The target is an Arm DNA-binding domain-containing protein from Alistipes: MRSTFKVLFYLKKDKHKVQPVVPVMGRITVNGTISQFSAKLSVPPHLWEVKGGRAKGKSLEADRINRYLDNIRIQIGKHYQSICDRDGYVSADKVKNAYLGFSKRYKLLLELCDEFCKEYKNRIDVDRTIHSLFRYQTLRRDLSLLSVRTIKSRIYPLWNWISLLQRSLPPI

The starting design is a 70-residue minibinder: SRIQDMIDEMKKEYIQNQKGLDYLEKLREKDDDEDDEELDELIDSLKEEIDFIIMILMILMPMKAWLENN

In silico complex, binder last:
């Protein structure tokens, strides 16, 4: 059975000419089914290439936009393949729901890191244990700026100060 | 707390994914066809999911423990 799978990005329909940035939407197409989602990104319309579904040019901003969209495309592709392999059938809605579950967990992690850094600062004398706070703040910044693969490579070598976590992991 | 809720959910997913990985690796051992690319991709995909869950737990569990002690 031949499967079709496509991810396109497009600007949300423009109701006004003078918006400086416009939201980007994603469209997942699987075997004739279609599902749409917000890419959680807004771009200036003059930077957008409609035919390619990406930012045009070589500016730093265009590069950031295109890497963000490429990462979404990769993550959706992983969910599509996983569903195909497990279920024997796949739809655009199943792929979207799997992707949104992953994205929701990552966003929640970022929120919890922010909350912890604030609470840590409020409870700890800045002069006493600033090194641990600095490491958590650096982790939070890296989570927002870097790919998951890069973050893993930074966390695993630094876990000496997280060594108590290993005792708390579930057996098996 | 929201941290504990996410920790509990990730622990459940870790256990289920680890059971799934154990099953697939046993299936791989029984498979006389050493070039089963689809099974190998399923195994690798599940390992990536487990690694992501471990990363989340390694970040959140020390935070939770600190908050409880302070």
């Amino acid at each position: 059975m031949r499967s079709t799978f496509k991810v396109l990005f497009y600007l949300k329909k423009d109701k006004h000419k003078v918006q400086p940035v416009v939201p980007v939407m994603g469209r997942i197409t699987v075997n004739g089914t279609i599902s749409q989602f917000s890419a959680k990104l807004s771009v200036p319309p003059h930077l957008w290439e409609v035919k390619g579904g990406r930012a045009k040019g070589k500016s730093l901003e265009a590069d950031r936009i295109n890497r963000y969209l490429d990462n979404i495309r990769i993550q959706i592709g992983k969910h599509y393949q996983s569903i195909c392999d497990r279920d024997g059938y796949v739809s655009a809605d199943k792929v979207k729901n799997a992707y949104l579950g992953f994205s929701k967990r990552y966003k929640l992690l970022l929120e919890l890191c922010d909350e912890f850094c604030k609470e840590y600062k409020n409870r700890i004398d800045v002069d006493r244990t600033i090194h641990s706070l600095f490491r958590y703040q650096t982790l939070r910044r890296d989570l927002s700026l870097l790919s998951v693969r890069t973050i893993k490579s930074r966390i695993y070598p630094l876990w000496n100060w997280i060594s108590l976590l290993q005792r708390s992991l579930p057996p098996i | 707390s929201r941290i504990q809720d996410m920790i509990d959910e990730m622990k459940k997913e870790y256990i289920q994914n680890q059971k799934g990985l154990d099953y697939l690796e046993k299936l791989r051992e029984k498979d006389d066809d050493e070039d089963d690319e689809e099974l190998d991709e399923l195994i690798d995909s599940l390992k990536e999911e487990i690694d992501f869950i471990i990363m989340i737990l390694m970040i959140l569990m020390p935070m939770k423990a600190w908050l409880e002690n302070n």

The binder's two helices meet a largely hydrophobic, helical surface that includes target L109, L112, F116 and I155, with charged residues such as R105, E111 and E115 alongside. All structures here, and the binding verdicts drawn from them, are computed rather than measured. Each candidate is made from the best design so far, the baseline, and compared with it.

## Candidate 1: E48R

What does reversing a charge in helix 2 with E48R do? Predicted binding stays about the same, and so the baseline stands. Neither glutamate nor arginine holds a steady contact with the target, which may explain the indifference. Binder L57 and M61 lose contacts with target L169 and S168 at no apparent cost.

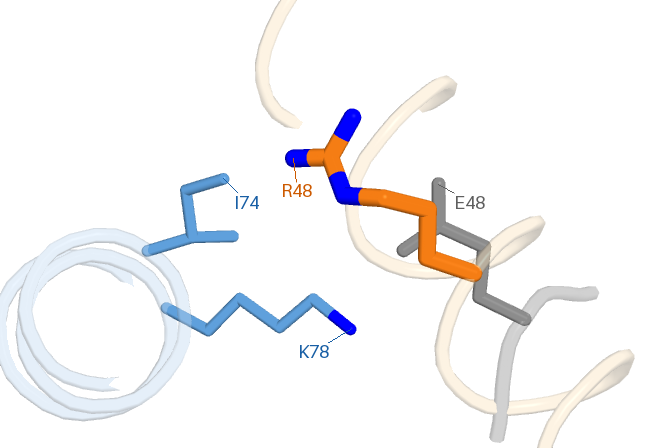
E48R near target I74 and K78, with the old side chain in gray, the new one in orange and target residues in blue. These views use one predicted model apiece and draw its polar contacts as dashes; the discussion ignores those that don't recur across predictions.

## Candidate 2: R2K+I59L

How do two conservative substitutions, R2K+I59L, fare? They are predicted to impair binding. In the baseline, binder R2 forms salt bridges with target E111 and E115, while binder I59 nestles among target L109, L139, L143 and I155. The candidate cannot be placed reliably, so its contacts are unknown. Lysine's shorter reach or leucine's different branching could be responsible.

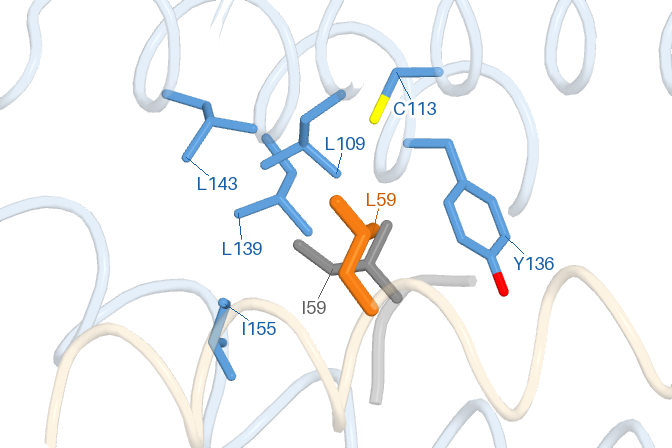
I59L among target L109, L139, L143 and I155.

## Candidate 3: M6F

What happens when M6F puts an aromatic ring on helix 1? The design is more likely to bind, by the model, and becomes the baseline. Phenylalanine touches the same target residues as methionine: R105, L108, L109 and L112. Its broader, stiffer side chain probably fills this leucine-rich patch better. Binder F52 also gains a contact with target R105.

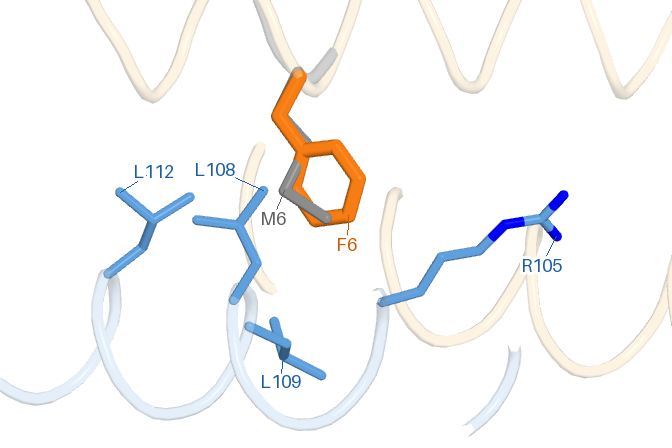
M6F against target R105, L108, L109 and L112, with the old binder laid onto the new pose.

## Candidate 4: I59A

What comes of shortening a side chain with I59A? Binding is predicted to suffer. Isoleucine reaches target L109, L139, L143 and I155, whereas alanine only grazes L109 and I155. A lone methyl group likely leaves this hydrophobic pocket underfilled.

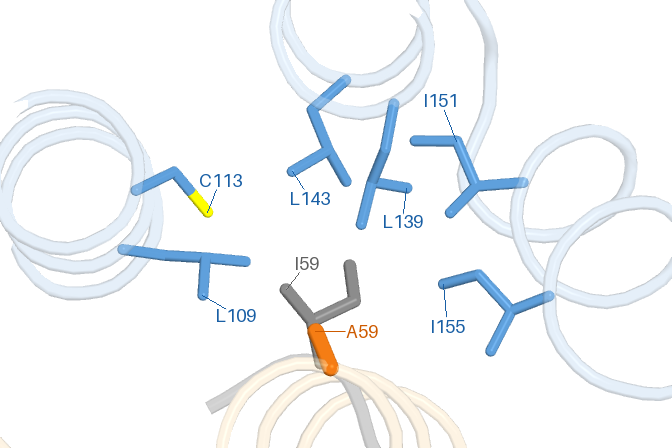
I59A with target L109, L139, L143 and I155.

## Candidate 5: Q18K+E49Q

How does the design respond when Q18K+E49Q makes it more positive? By the model, it is less likely to bind. Binder E49 has salt bridges to target K40 and R105 and rests on F102, but Q49 holds no steady contact here. The binder shifts, its previously free position 18 meeting target I172 and its K11 meeting target L169. The lost bridges or the shift may contribute, but neither substitution is tested alone.

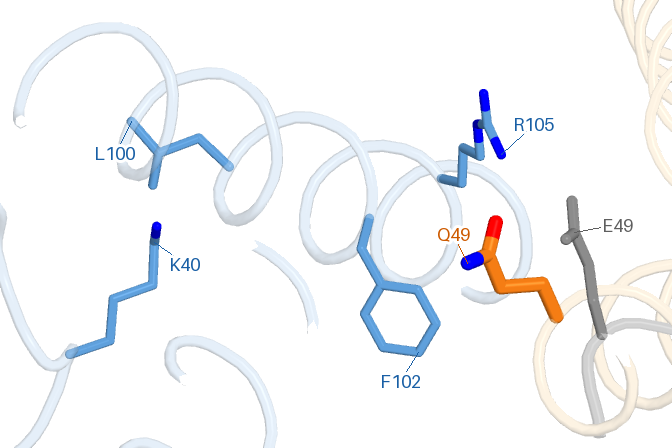
E49Q near target K40, L100, F102 and R105.

## Candidate 6: I59M

What about a flexible hydrophobic residue, through I59M? This is predicted to impair binding severely. The model finds no dependable arrangement to compare with isoleucine's fit against target L109, L139, L143 and I155. Taken with the alanine result, this suggests that the pocket selects for isoleucine's branched shape as well as its oily character.

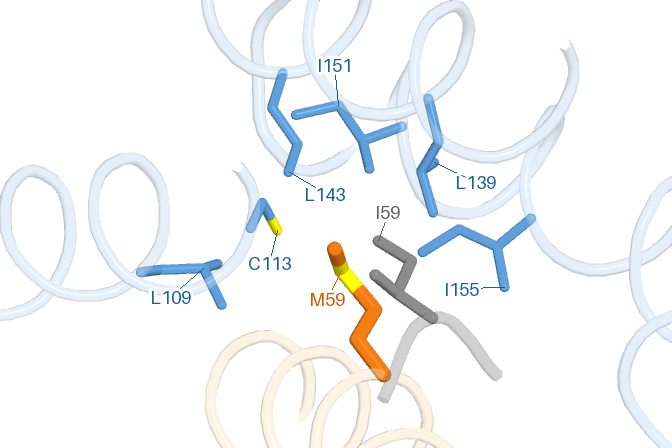
I59M surrounded by target L109, L139, L143 and I155.

## Candidate 7: M58P

What does M58P do within helix 2? It leaves the design far less likely to bind, by the model. Methionine lies against target I155 and Y156, while the proline candidate's placement is uncertain. Proline lacks the backbone hydrogen that helical hydrogen bonding needs, so it plausibly distorts the helix right beside binder I59.

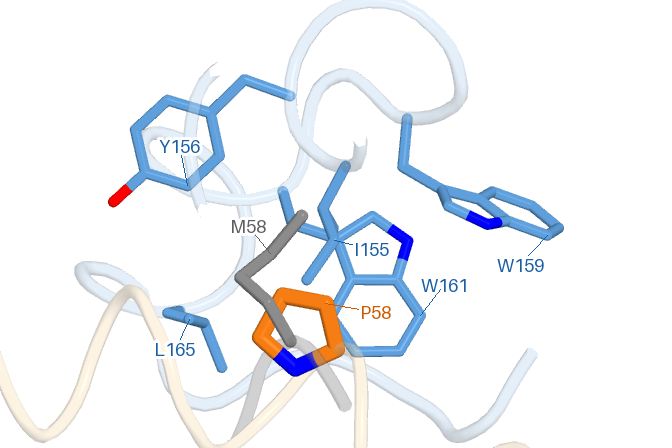
M58P near target I155, Y156 and W159, with the candidate laid onto the earlier design's pose.

## Candidate 8: M55V

How does the smaller, branched side chain of M55V perform? The prediction is impaired binding. Methionine extends to target V148 and K152, and with valine no trustworthy pose emerges. Valine's shorter reach and weaker preference for helices are both possible causes, though there are no contacts to confirm either.

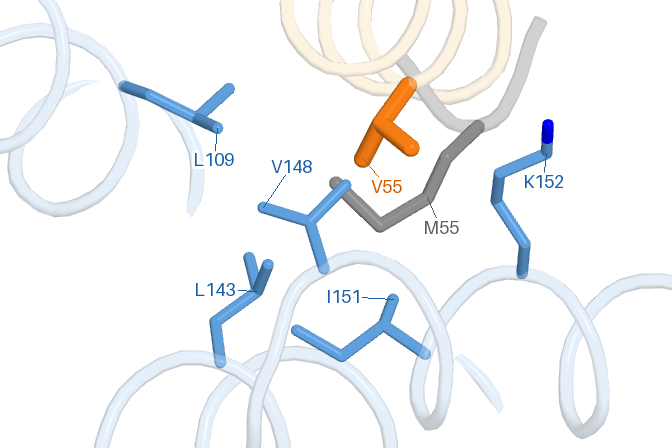
M55V beside target V148, I151 and K152.

## Candidate 9: G20D+E49Q

What follows when G20D+E49Q adds an acid to helix 1 and removes one from helix 2? The pair is predicted to improve binding greatly, and both join M6F in the baseline.

Where glycine has no steady contact, binder D20 hydrogen-bonds to target S38, on a strand. Binder Q49 gives up the salt bridges to target K40 and R105 and lies against L100 and F102. Helix 1 gains elsewhere too: its E9 pairs with target R105, its Q16 meets target K40, and its Y23 hydrogen-bonds to the backbone of target D14. Replacing a flexible glycine may also steady the helix, but the credit belongs to the pair.

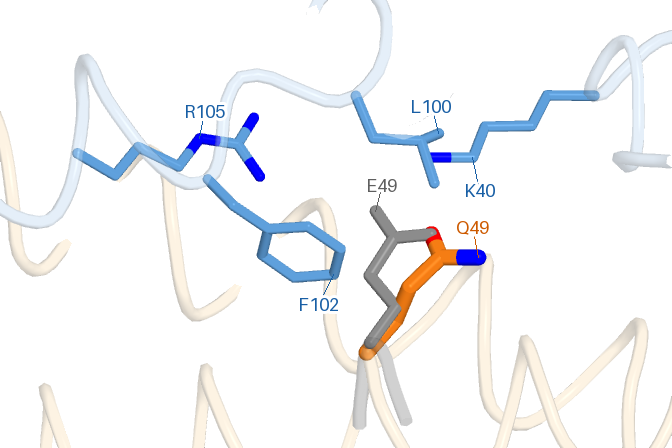
E49Q with target K40, L100, F102 and R105.

## Candidate 10: K30N+F52D

Where does K30N+F52D take the new baseline? It becomes less likely to bind, by the model. Binder N30 loses lysine's salt bridge to target D14 and only brushes H16. Binder F52 spans target F102, R105, Y106 and V148, of which aspartate keeps just F102, while adding a salt bridge to target K152. That bridge apparently cannot offset the combined losses, which include binder E9's pairing with target R105.

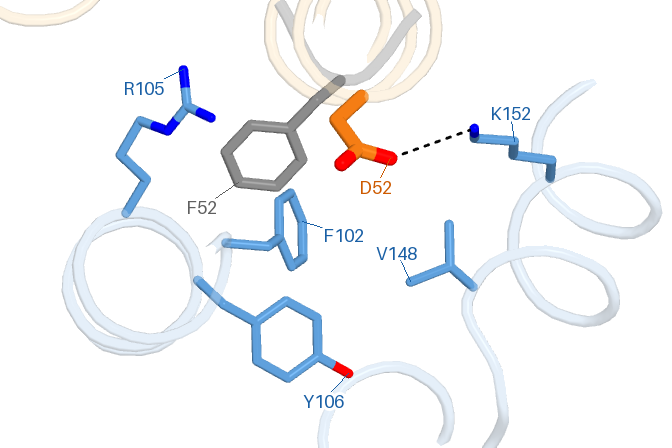
F52D among target F102, R105, Y106, V148 and K152.

## Candidate 11: Q18K+M58A

What is the effect of Q18K+M58A? Predicted binding is essentially unchanged, and neither substitution is kept. Binder K18 gains a contact with target I172. Binder A58 gives up methionine's packing against target Y156 and W159 and just skims W161 and L165. Unless the two effects cancel, the side chain at 58 is dispensable, which would fit proline's penalty arising from the backbone.

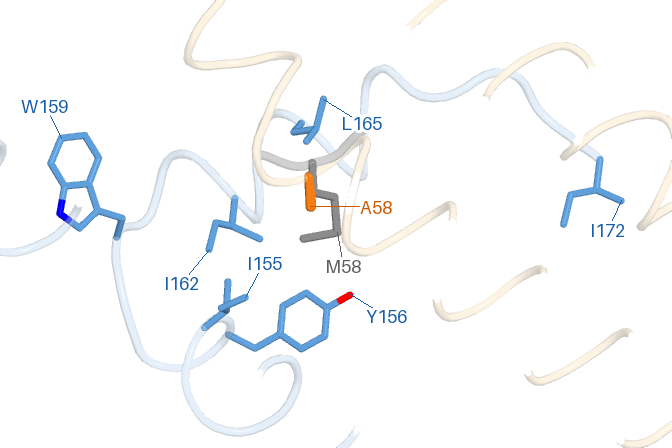
M58A near target Y156, W159 and L165.

## Candidate 12: D20T

What happens when D20T swaps one small polar residue for another? The model rates the design far less likely to bind. The hydrogen bond to target S38 disappears, threonine finds no steady partner, and the binder shifts. Its E9, Q16 and Y23 lose contacts with target R105, K40 and the K12 backbone, respectively. Aspartate therefore seems to help hold much of helix 1 in position.

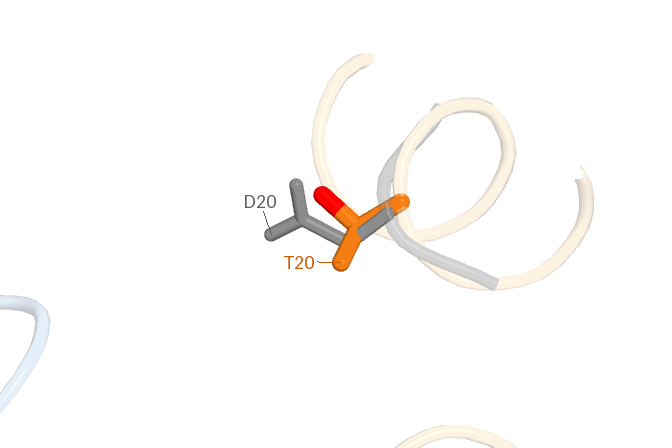
D20T, with the old binder laid onto the new pose and no target residue close enough to be drawn.

## Candidate 13: R2E

How does a charge reversal near the binder's N-terminus, R2E, play out? It is predicted to impair binding sharply. Arginine pairs with target E111 and E115 and leans on L112, whereas glutamate makes only glancing contact with target L108 and L112. Binder M58 also loses target Y156. The likely problem is an acid at a spot where the target's own acids favor a positive partner.

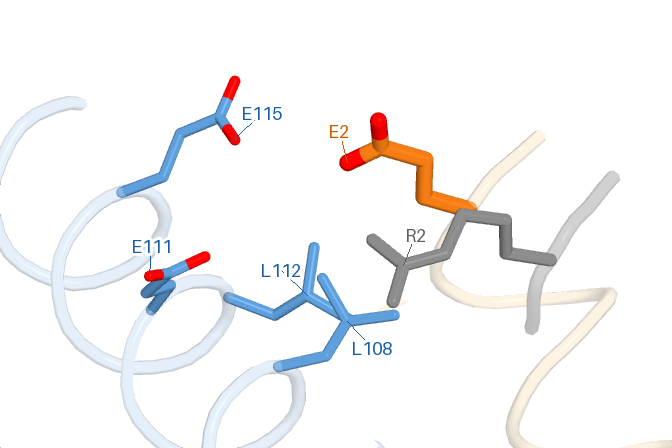
R2E beside target L108, E111, L112 and E115.

## Candidate 14: Q18K+D51E

What does Q18K+D51E bring? The design is about as likely to bind as before, by the model, so the baseline holds. Binder position 18 has no steady contact with either residue here. Binder D51's salt bridge to target K152 fades to a faint touch with glutamate, suggesting that this bridge contributes little.

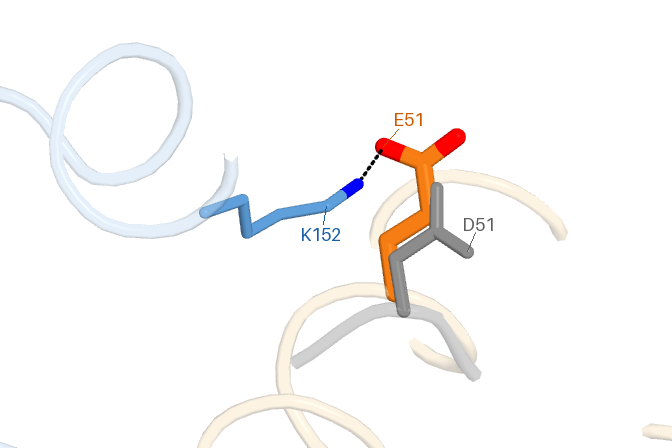
D51E next to target K152.

## Candidate 15: L24P+L39F

What results from replacing a leucine in each helix, with L24P+L39F? Predicted binding is greatly impaired. Binder F39 meets target K12 more fully than leucine does, but P24 retains little of leucine's contact with target M25. Binder E41 loses hydrogen bonds to target S35 and the Q36 backbone, and binder E9 loses its bridge to target R105. Proline disturbing helix 1 is a reasonable suspect, although the bulkier phenylalanine could contribute.

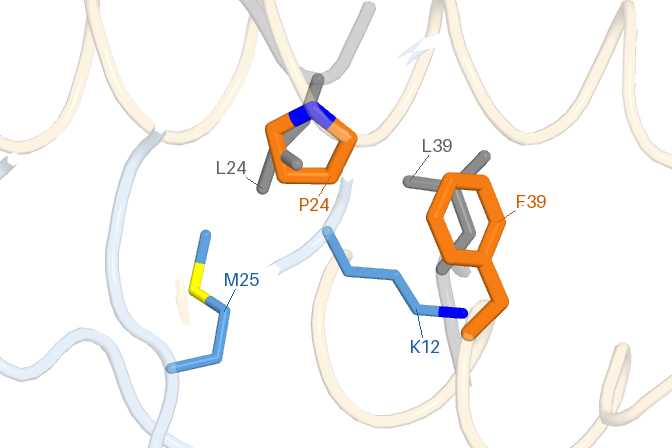
L24P+L39F with target K12 and M25.

## Candidate 16: R2H+F52L

How does R2H+F52L compare with the baseline? It is less likely to bind, according to the model. Histidine loses arginine's bridges to target E111 and E115 and scarcely reaches L112. Leucine keeps target F102 but not the ring's contacts with R105, Y106 and V148. Both replacements are smaller, and either loss of reach could explain the result.

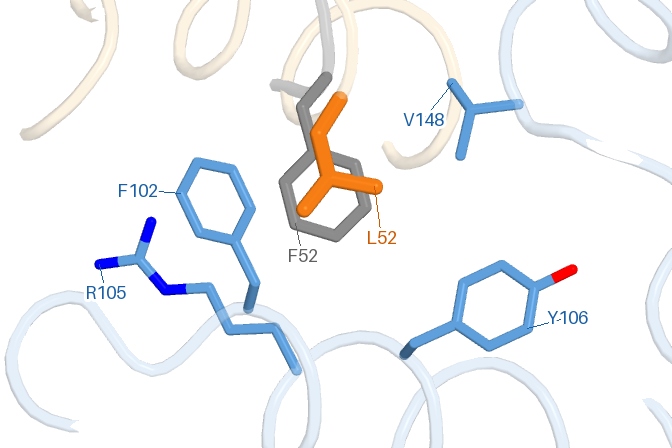
F52L among target F102, R105, Y106 and V148.

## Candidate 17: D20T+L27D

What if D20T+L27D moves an aspartate along helix 1? The pair is predicted to impair binding heavily. Binder T20 trades the hydrogen bond to target S38 for light contact with P23, M25 and S38. Binder L27 rests on target K12 and D14, whereas its replacement hydrogen-bonds to the target K15 backbone but brings a negative charge close to D14. Repulsion may add to the damage, but D20T already carries a large penalty alone.

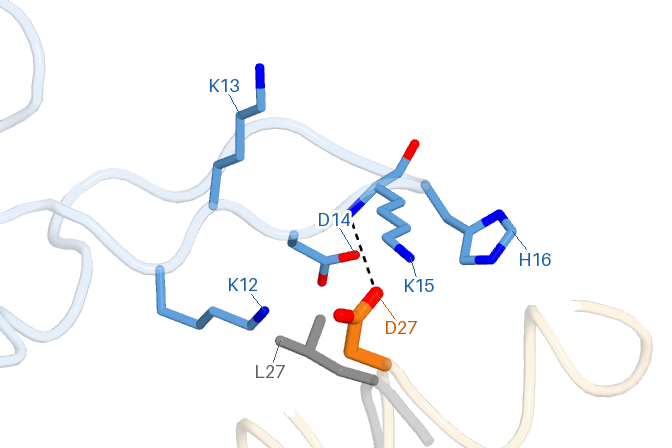
L27D near target K12, D14 and K15.

## What this target wants

The best design is candidate 9, which carries M6F+G20D+E49Q and is, by the model, far more likely to bind than the start, with a confidently predicted interface.

Its sequence is: SRIQDFIDEMKKEYIQNQKDLDYLEKLREKDDDEDDEELDELIDSLKEQIDFIIMILMILMPMKAWLENN

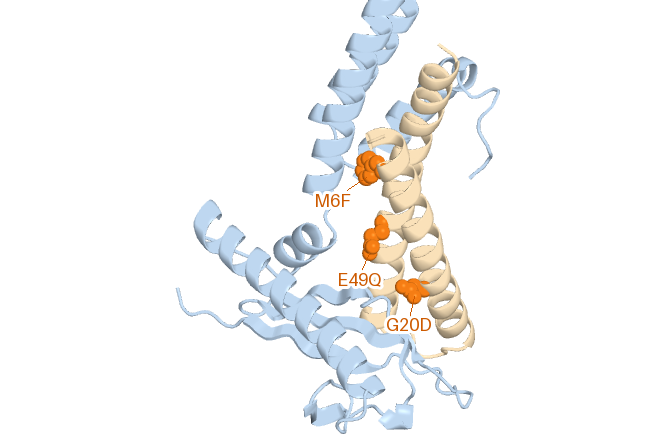
The whole final complex, with the target in pale blue, the binder in pale orange and side chains that differ from the start as orange spheres.

The predictions favor well-fitted hydrophobic side chains against the target's helices. The clearest cases are isoleucine at binder position 59, in the pocket of target L109, L139, L143 and I155, and phenylalanine at binder position 6, against target L108, L109 and L112. Methionine is preferred to valine at binder position 55. Phenylalanine at 52 also looks useful, though that evidence comes from paired substitutions.

They also favor two polar anchors on the binder: arginine at 2, facing target E111 and E115, and aspartate at 20, hydrogen-bonded to target S38. Glutamine at 49 accompanies that aspartate in the best design, but its own contribution is unresolved.

Binder positions 18, 48, 51 and 58 appear more forgiving. The things to avoid, by these predictions, are proline within either helix, a smaller or differently shaped residue at 59, an acid at 2 and threonine in place of aspartate at 20.